# Sequence changes in a minibinder against an SRPBCC family protein

The target is an SRPBCC family protein from Bacteroidota.

Target sequence: MSIANYESRQSKVDCSAEDIYFFVTDIRNFERFIPPDTFTDINIDRDVCSFRVNMLGEVIIRLTEKFFPNKVVFSGSARQINDFSLILNILSRGADKAEVKVDLSADMNPFLKMVADEPIRYFLAKLIEEIESFKGWKDRHQDK

Starting binder sequence: NDDDDDSSRRLAILIIILIFIIAIFSMFNDDDGKYTKKDLDDFIESNSNAFKFLRKYADEVLKKMLQKMIEALKEYAQ

The predicted pose of the binder on its target:
Amino acid sequence: MSIANYESRQSKVDCSAEDIYFFVTDIRNFERFIPPDTFTDINIDRDVCSFRVNMLGEVIIRLTEKFFPNKVVFSGSARQINDFSLILNILSRGADKAEVKVDLSADMNPFLKMVADEPIRYFLAKLIEEIESFKGWKDRHQDK
Amino acid sequence: NDDDDDSSRRLAILIIILIFIIAIFSMFNDDDGKYTKKDLDDFIESNSNAFKFLRKYADEVLKKMLQKMIEALKEYAQ
Repeated sequence: MSIANYESRQSKVDCSAEDIYFFVTDIRNFERFIPPDTFTDINIDRDVCSFRVNMLGEVIIRLTEKFFPNKVVFSGSARQINDFSLILNILSRGADKAEVKVDLSADMNPFLKMVADEPIRYFLAKLIEEIESFKGWKDRHQDK
Repeated sequence: NDDDDDSSRRLAILIIILIFIIAIFSMFNDDDGKYTKKDLDDFIESNSNAFKFLRKYADEVLKKMLQKMIEALKEYAQ
């Protein structure tokens, strides 16, 4: 088993680093994007979300590191195995401009690396495209 | 708006892909994690709503990658 590392390209975002950080560090901000009726027992909180995936059980995604405003780390686990980290690096380029790069780090055996390589690269490429086009960085969940 | 709906679909696809990546890591990253072709077929059937969503909205590149991944997992199965 060894650590595999994947990285996206840099994205250019017409939003401050701080507003990007505040959006991504509250997982409740992603709730509206969760597809209905695909998973059950969906629980979403500020720092953690969980989904039941049939036959596998609970999948958990947690915010595990927050370094304002430049770095946010999400860790994914299933069956209490934490094999996966998604790292957002946020660089300020001015008052309303930032660059975002996403890294994925996972502990994988050679078979899993062979099987998952293309899906991981696709995921990162599409995620960075969505980050560049996203307009909702200031549409954050509001607490009472 | 059509743009908001398309973005929501793309983000939904990304969430499903992420959950499946985490699931694959759980199932296959341990040498003691044995499975059969029936186990894989049962997984696909049990999560059919997620796979239907992908078939409806995913682009052809993703669909081909998922097919290749499923075929590779079946070859590895007991």

All structures and effects described here are computed predictions, and binding has not been measured.

Trial 1. Applied to the starting design, the first template, A12I, N29Y and S46N are predicted to disfavor binding. Binder Asn29 hydrogen-bonds to the backbones of target Asp107 and Asn109; tyrosine keeps only the Asp107 bond and trades target Leu112 for Ile81. Binder Ile12 and Asn46 add contacts with target Phe33 and Met55, respectively, which apparently do not compensate. The template is unchanged.

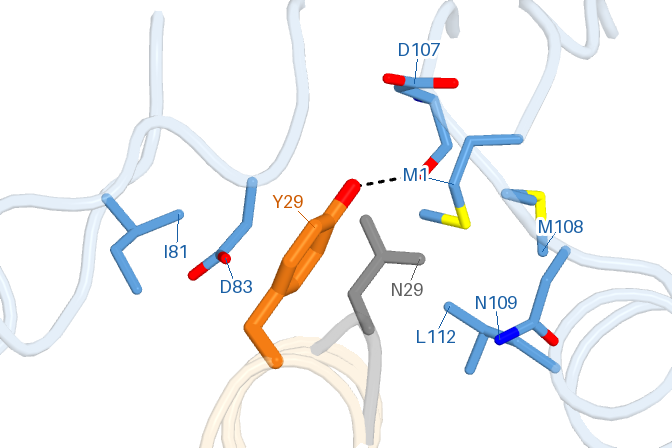
N29Y near target Ile81, Asp107 and Asn109, with the old side chain gray, the new one orange and target residues blue. Dashes in these pictures mark polar contacts in a single prediction; some don't hold up in repeat predictions, and the text doesn't count them.

Trial 2. R10E, L11N and L18K are evaluated together, and the predicted effect is strongly unfavorable. The variant cannot be placed reliably, so any explanation rests on the template. There, binder Arg10 forms a salt bridge with target Glu130, which glutamate would likely repel. Binder Leu11 lies against target Phe33, and binder Leu18 among target Ile61, Phe84 and Phe123, nonpolar surroundings ill suited to an amide or a charge.

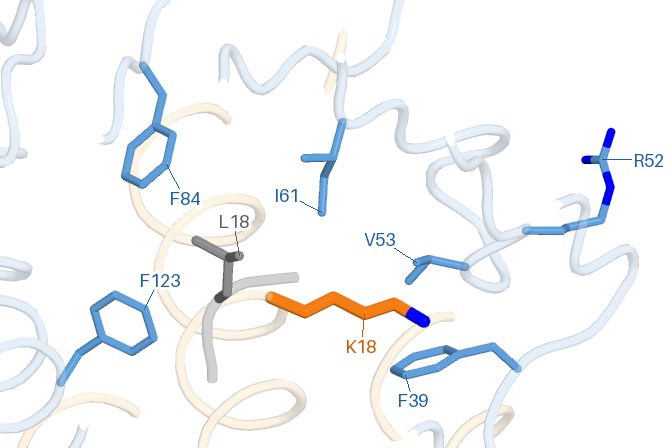
L18K, overlaid on the template's pose, with target Ile61, Phe84 and Phe123.

Trial 3. Relative to the template, the variant with L14T, F53M and L73F is expected to bind far worse. Binder Leu14 spans target Phe123, Lys126, Leu127 and Glu130, whereas the shorter threonine reaches only Lys126 and Leu127. Binder residue 73 leaves target Phe111 and Val115 for Leu112, while binder Met53 retains target Pro35. The whole binder shifts, suggesting that the new shapes fit the original arrangement poorly.

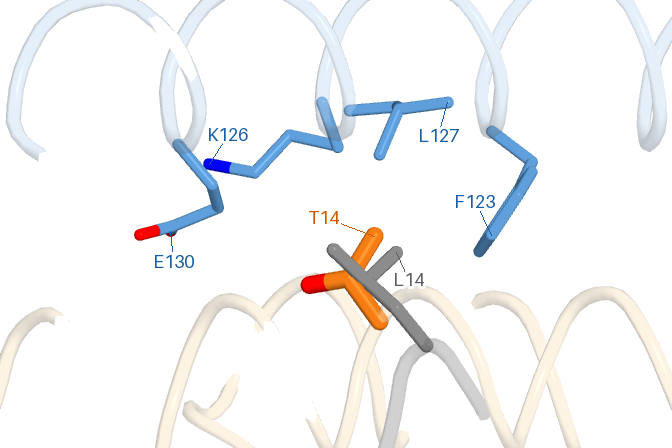
L14T with target Phe123, Lys126, Leu127 and Glu130.

Trial 4. Applied to the template, N29R, D39N and M69L are predicted to be binding-neutral. Binder Arg29 gives up the hydrogen bonds to the target backbone but forms a salt bridge with target Asp83, and binder Ser26 gains hydrogen bonds to target Arg79. These exchanges may cancel. Binder residue 39 still grazes target Met55, and residue 69 still meets target Val115. The changes are not kept.

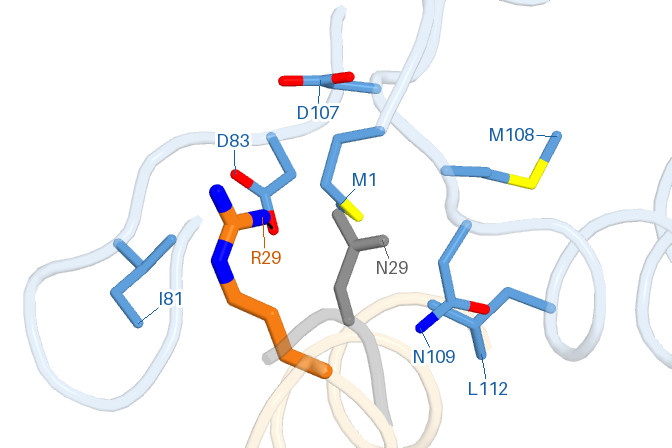
N29R with target Ile81, Asp83, Asp107 and Asn109.

Trial 5. For S26H, L62K and L73D, the predicted effect on binding is strongly unfavorable. Binder His26 gains hydrogen bonds to target Asp83 and the Ala78 backbone. In binder helix 3, however, Lys62 loses target Tyr122, and Asp73 loses target Phe111 and Val115. Replacing these leucines with charged residues probably costs more than the histidine recovers.

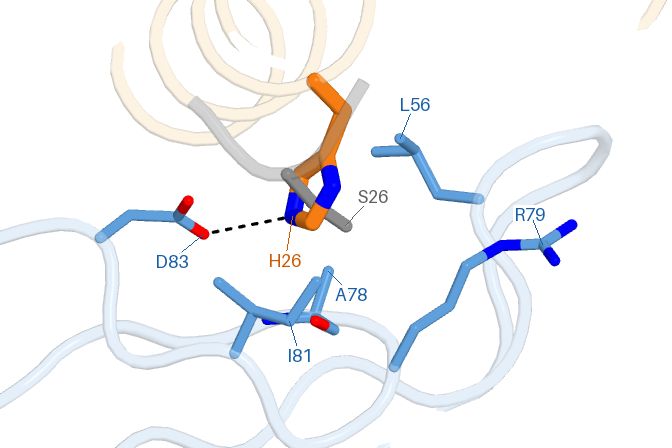
S26H with target Leu56, Ala78, Ile81 and Asp83.

Trial 6. Relative to the template, the variant with F25I, F43I and N49S is predicted to bind better, and it becomes the template. Binder Ile43 meets target Met55 and Leu56, giving up target Val53, which binder Phe20 now reaches. Binder Ile25 keeps only target Met108 from the phenylalanine's broad footprint, and binder Ser49 lacks the former hydrogen bond to the target Asp37 backbone. Smaller side chains may let the helices settle better, but the contacts alone do not explain the gain.

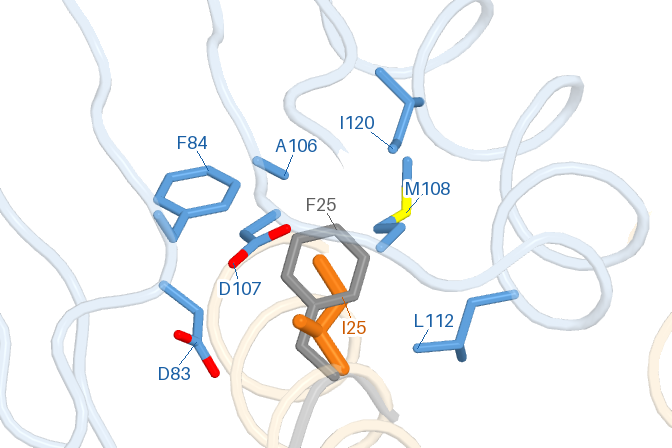
F25I with target Phe84, Ala106, Met108 and Leu112.

Trial 7. Applied to the template, S26I, S49K and Y76E leave predicted binding about the same. Binder Ile26 adds target Ser77 alongside Ala78, and binder Lys49 rests against target Asp37. Binder Glu76 keeps target Phe111 but loses Met114, and binder Leu18 parts from target Ile61. Gains and losses appear to balance, and the template stands.

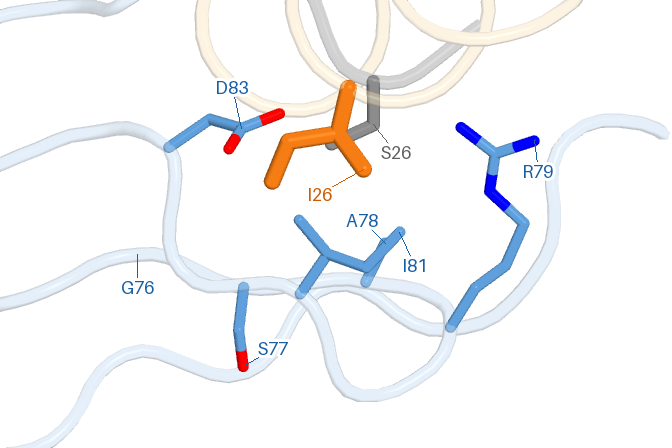
S26I with target Gly76, Ser77 and Ala78.

Trial 8. R10I, S26M and F28N are evaluated together, and the prediction is strongly unfavorable. No dependable binding arrangement emerges. Isoleucine cannot reproduce the salt bridge from binder Arg10 to target Glu130, and asparagine lacks the ring that binder Phe28 offers target Leu112. Methionine also adds bulk near target Ala78. Any of these could contribute.

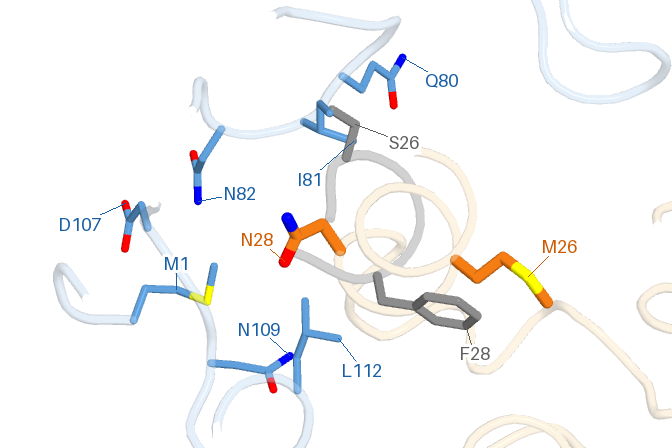
F28N and S26M with target Ile81, Asn109 and Leu112.

Trial 9. Relative to the template, the variant with S7Q, L62M and M65L is expected to bind better, and it becomes the template. Binder Ser7 hydrogen-bonds only to target Glu130; the longer glutamine bonds to that residue's side chain and backbone and to target Ser133, and lies against target Phe134. Binder Met62 and Leu65 keep their predecessors' partners around target Tyr122. The wider polar network is a plausible cause, although no variant isolates it.

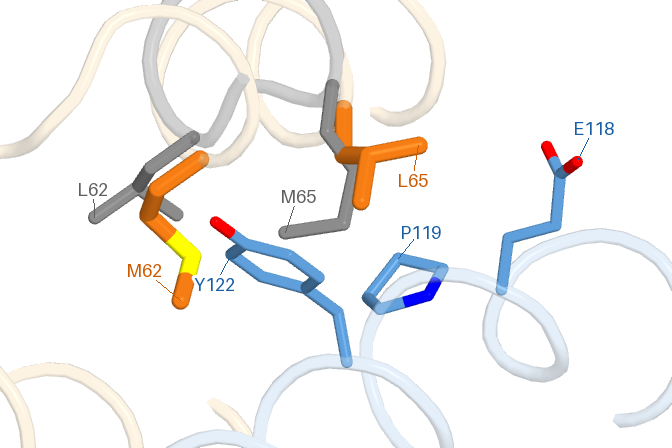
M65L and L62M with target Glu118, Pro119 and Tyr122.

Trial 10. Applied to the template, L18F, I19V and S26I strongly disfavor binding in the prediction. Binder Phe18 exchanges target Ile61 and Phe84 for Leu86 and Leu104, while the shorter binder Val19 loses target Phe39 and Val59. Binder Ile26 touches more of the target but loses a hydrogen bond to its Ala78 backbone. Because S26I is tolerated in trial 7, on the previous template, the reshaped middle of helix 1 is the likelier cause.

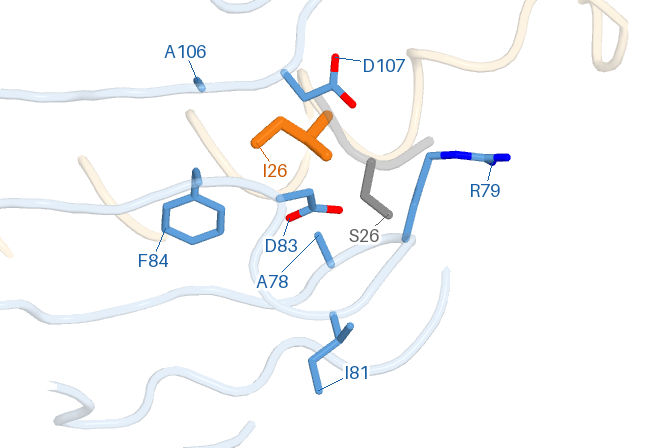
S26I with target Ala78, Arg79, Asp83 and Phe84.

Trial 11. For D31N, N47Q and M69Q, the computed effect is strongly unfavorable. Binder Asn47 hydrogen-bonds to the target Asn54 backbone, but glutamine makes no lasting contact, suggesting that side-chain length matters here. Binder Gln69 loses target Pro119 and places an amide beside nonpolar target Val115. Binder residue 31 is peripheral before and after.

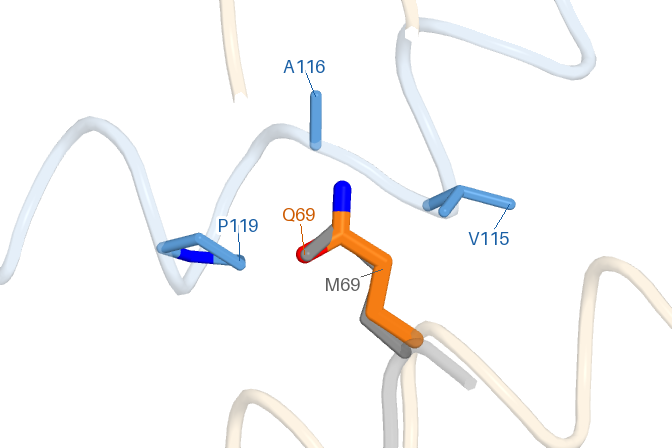
M69Q with target Val115, Ala116 and Pro119.

Trial 12. Relative to the template, the variant with R10A, I17K and D59H is predicted to bind far worse. Binder Ala10 still touches target Glu130 but cannot form the salt bridge, and binder Lys17 loses the isoleucine's hydrophobic contact with target Phe123. Binder His59 preserves a hydrogen bond to target Tyr122, so the other two changes are the more probable causes.

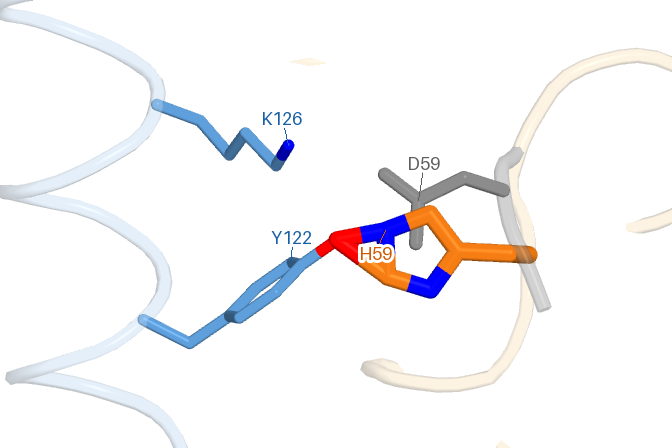
D59H with target Tyr122 and Lys126.

Trial 13. Applied to the template, D31S, I43F and Y76K are modelled as binding-neutral. The restored binder Phe43 meets target Val53 and Met55 again, while binder Phe20 loses Val53. Binder Lys76 still touches target Phe111, perhaps through its aliphatic stem, and binder Ser31 has no stable partner. These positions appear tolerant, which hints that F43I alone does not account for trial 6. The changes are not kept.

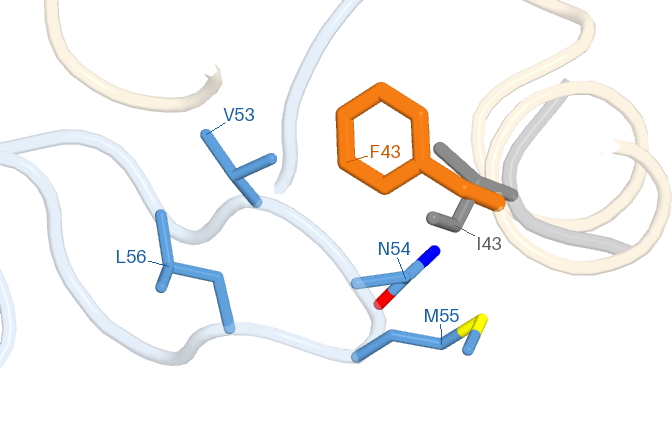
I43F with target Val53, Met55 and Leu56.

Trial 14. Q7K, S8W and D59I are evaluated together, and the predicted effect is strongly unfavorable. Binder Lys7 loses the hydrogen bonds to target Glu130 and Ser133, and binder Ile59 loses the one to target Tyr122. Binder Trp8 adds contact with target Pro35 and a bond to the target Arg32 backbone, apparently too little to replace those polar anchors.

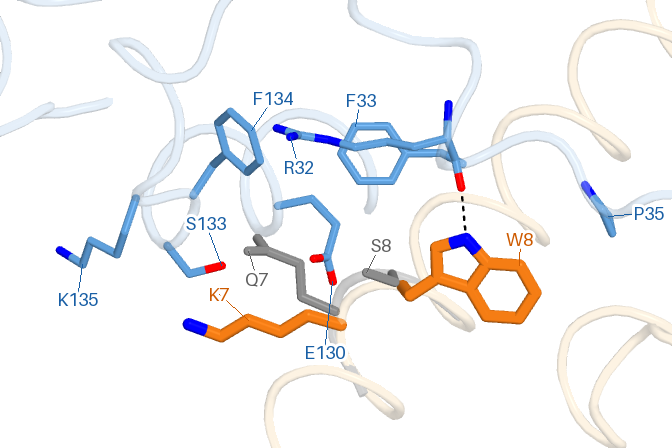
Q7K and S8W with target Arg32, Phe33, Glu130 and Ser133.

Trial 15. Relative to the template, the variant with F20N, I21D and D59E is expected to bind far worse. Its position on the target is uncertain. In the template, binder Phe20 covers target Phe39 and Val53, and binder Ile21 meets target Phe84 and Phe123. Burying an amide and a carboxylate there would likely be costly. The effect of lengthening binder Asp59 beside target Tyr122 cannot be separated.

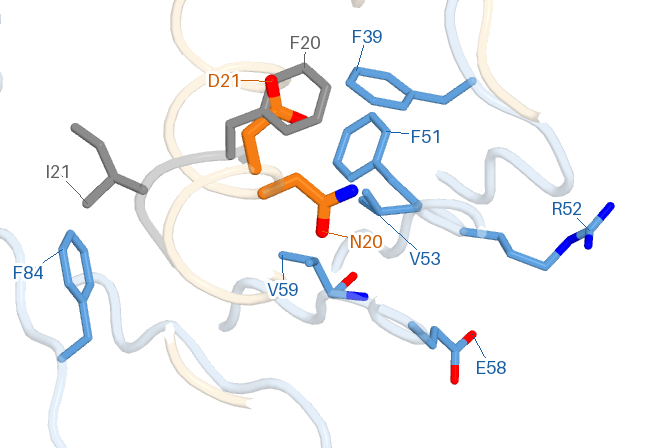
F20N and I21D, overlaid on the template's pose, with target Phe39, Val53 and Phe84.

Trial 16. Applied to the template, L14F, L18F and D39E are predicted to disfavor binding strongly. Both phenylalanines retain the leucines' partners, binder Phe18 adds target Leu86, and binder Glu39 remains marginal. Farther along helix 1, however, binder Gln7 loses its hydrogen bonds to target Glu130 and Ser133. The larger rings may keep the helix from seating fully.

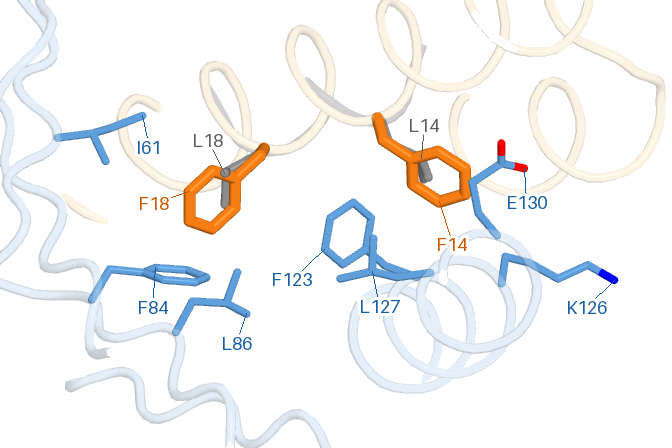
L14F and L18F with target Ile61, Phe84, Leu86 and Phe123.

Trial 17. For I16K, A23I and S46E, the computed effect is strongly unfavorable. Binder Lys16 leaves target Thr38 and Phe39 for Pro35, and binder residue 46 loses its backbone hydrogen bond to target Asn54. Binder Ile23 meets the same target residues as alanine, Val53 and Leu56, so its bulk brings no new partner. Binder Ala12, Ile15 and Leu18 also lose contacts, suggesting that helix 1 is disturbed.

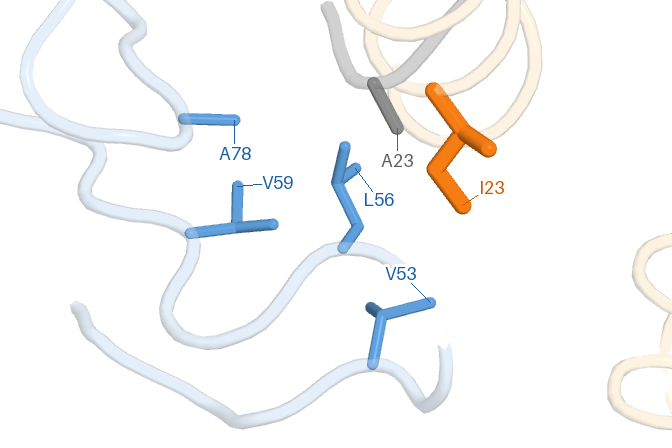
A23I with target Val53, Leu56 and Val59.

The best design is the template from trial 9, which carries S7Q, F25I, F43I, N49S, L62M and M65L. It is predicted to bind far better than the starting design, and its interface is modelled with confidence.

Final binder sequence: NDDDDDQSRRLAILIIILIFIIAIISMFNDDDGKYTKKDLDDIIESNSSAFKFLRKYADEVMKKLLQKMIEALKEYAQ

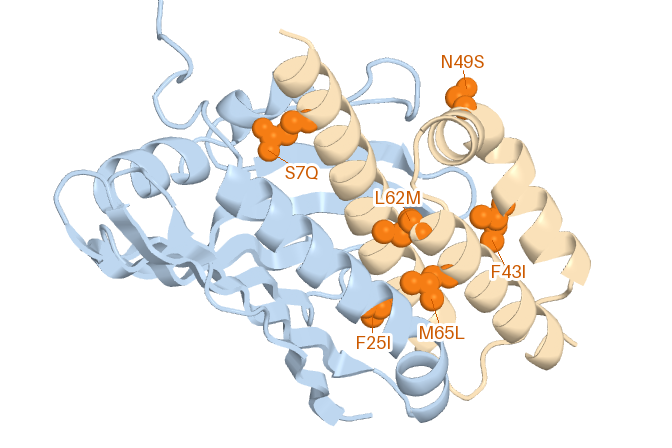
The final complex, with the target pale blue, the binder pale orange and side chains that differ from the start as orange spheres.

The predictions favor a binder whose first helix lays hydrophobic side chains along target Phe33, Phe39, Val59, Ile61, Phe84 and Phe123. Binder Leu11 and the stretch from Leu14 to Ile22 carry this surface, mostly with leucine and isoleucine. Fit appears to matter more than bulk: leucine is favored at positions 14 and 18, and isoleucine suffices at 25. In helix 3, nonpolar residues at 62, 65, 69 and 73 cover target Tyr122, Pro119, Val115 and Phe111.

Around this core, the predictions favor specific polar partners: binder Gln7 and Arg10 at target Glu130, binder Asn47 at the target Asn54 backbone, and a hydrogen-bonding residue at binder position 59 for target Tyr122. Binder positions 43, 49 and 76 allow some variety. Although each change is tested only in combination, the predictions argue against charged or polar residues in the hydrophobic core, aromatic rings at 14 and 18, and loss of the polar anchors, even where new contacts form elsewhere.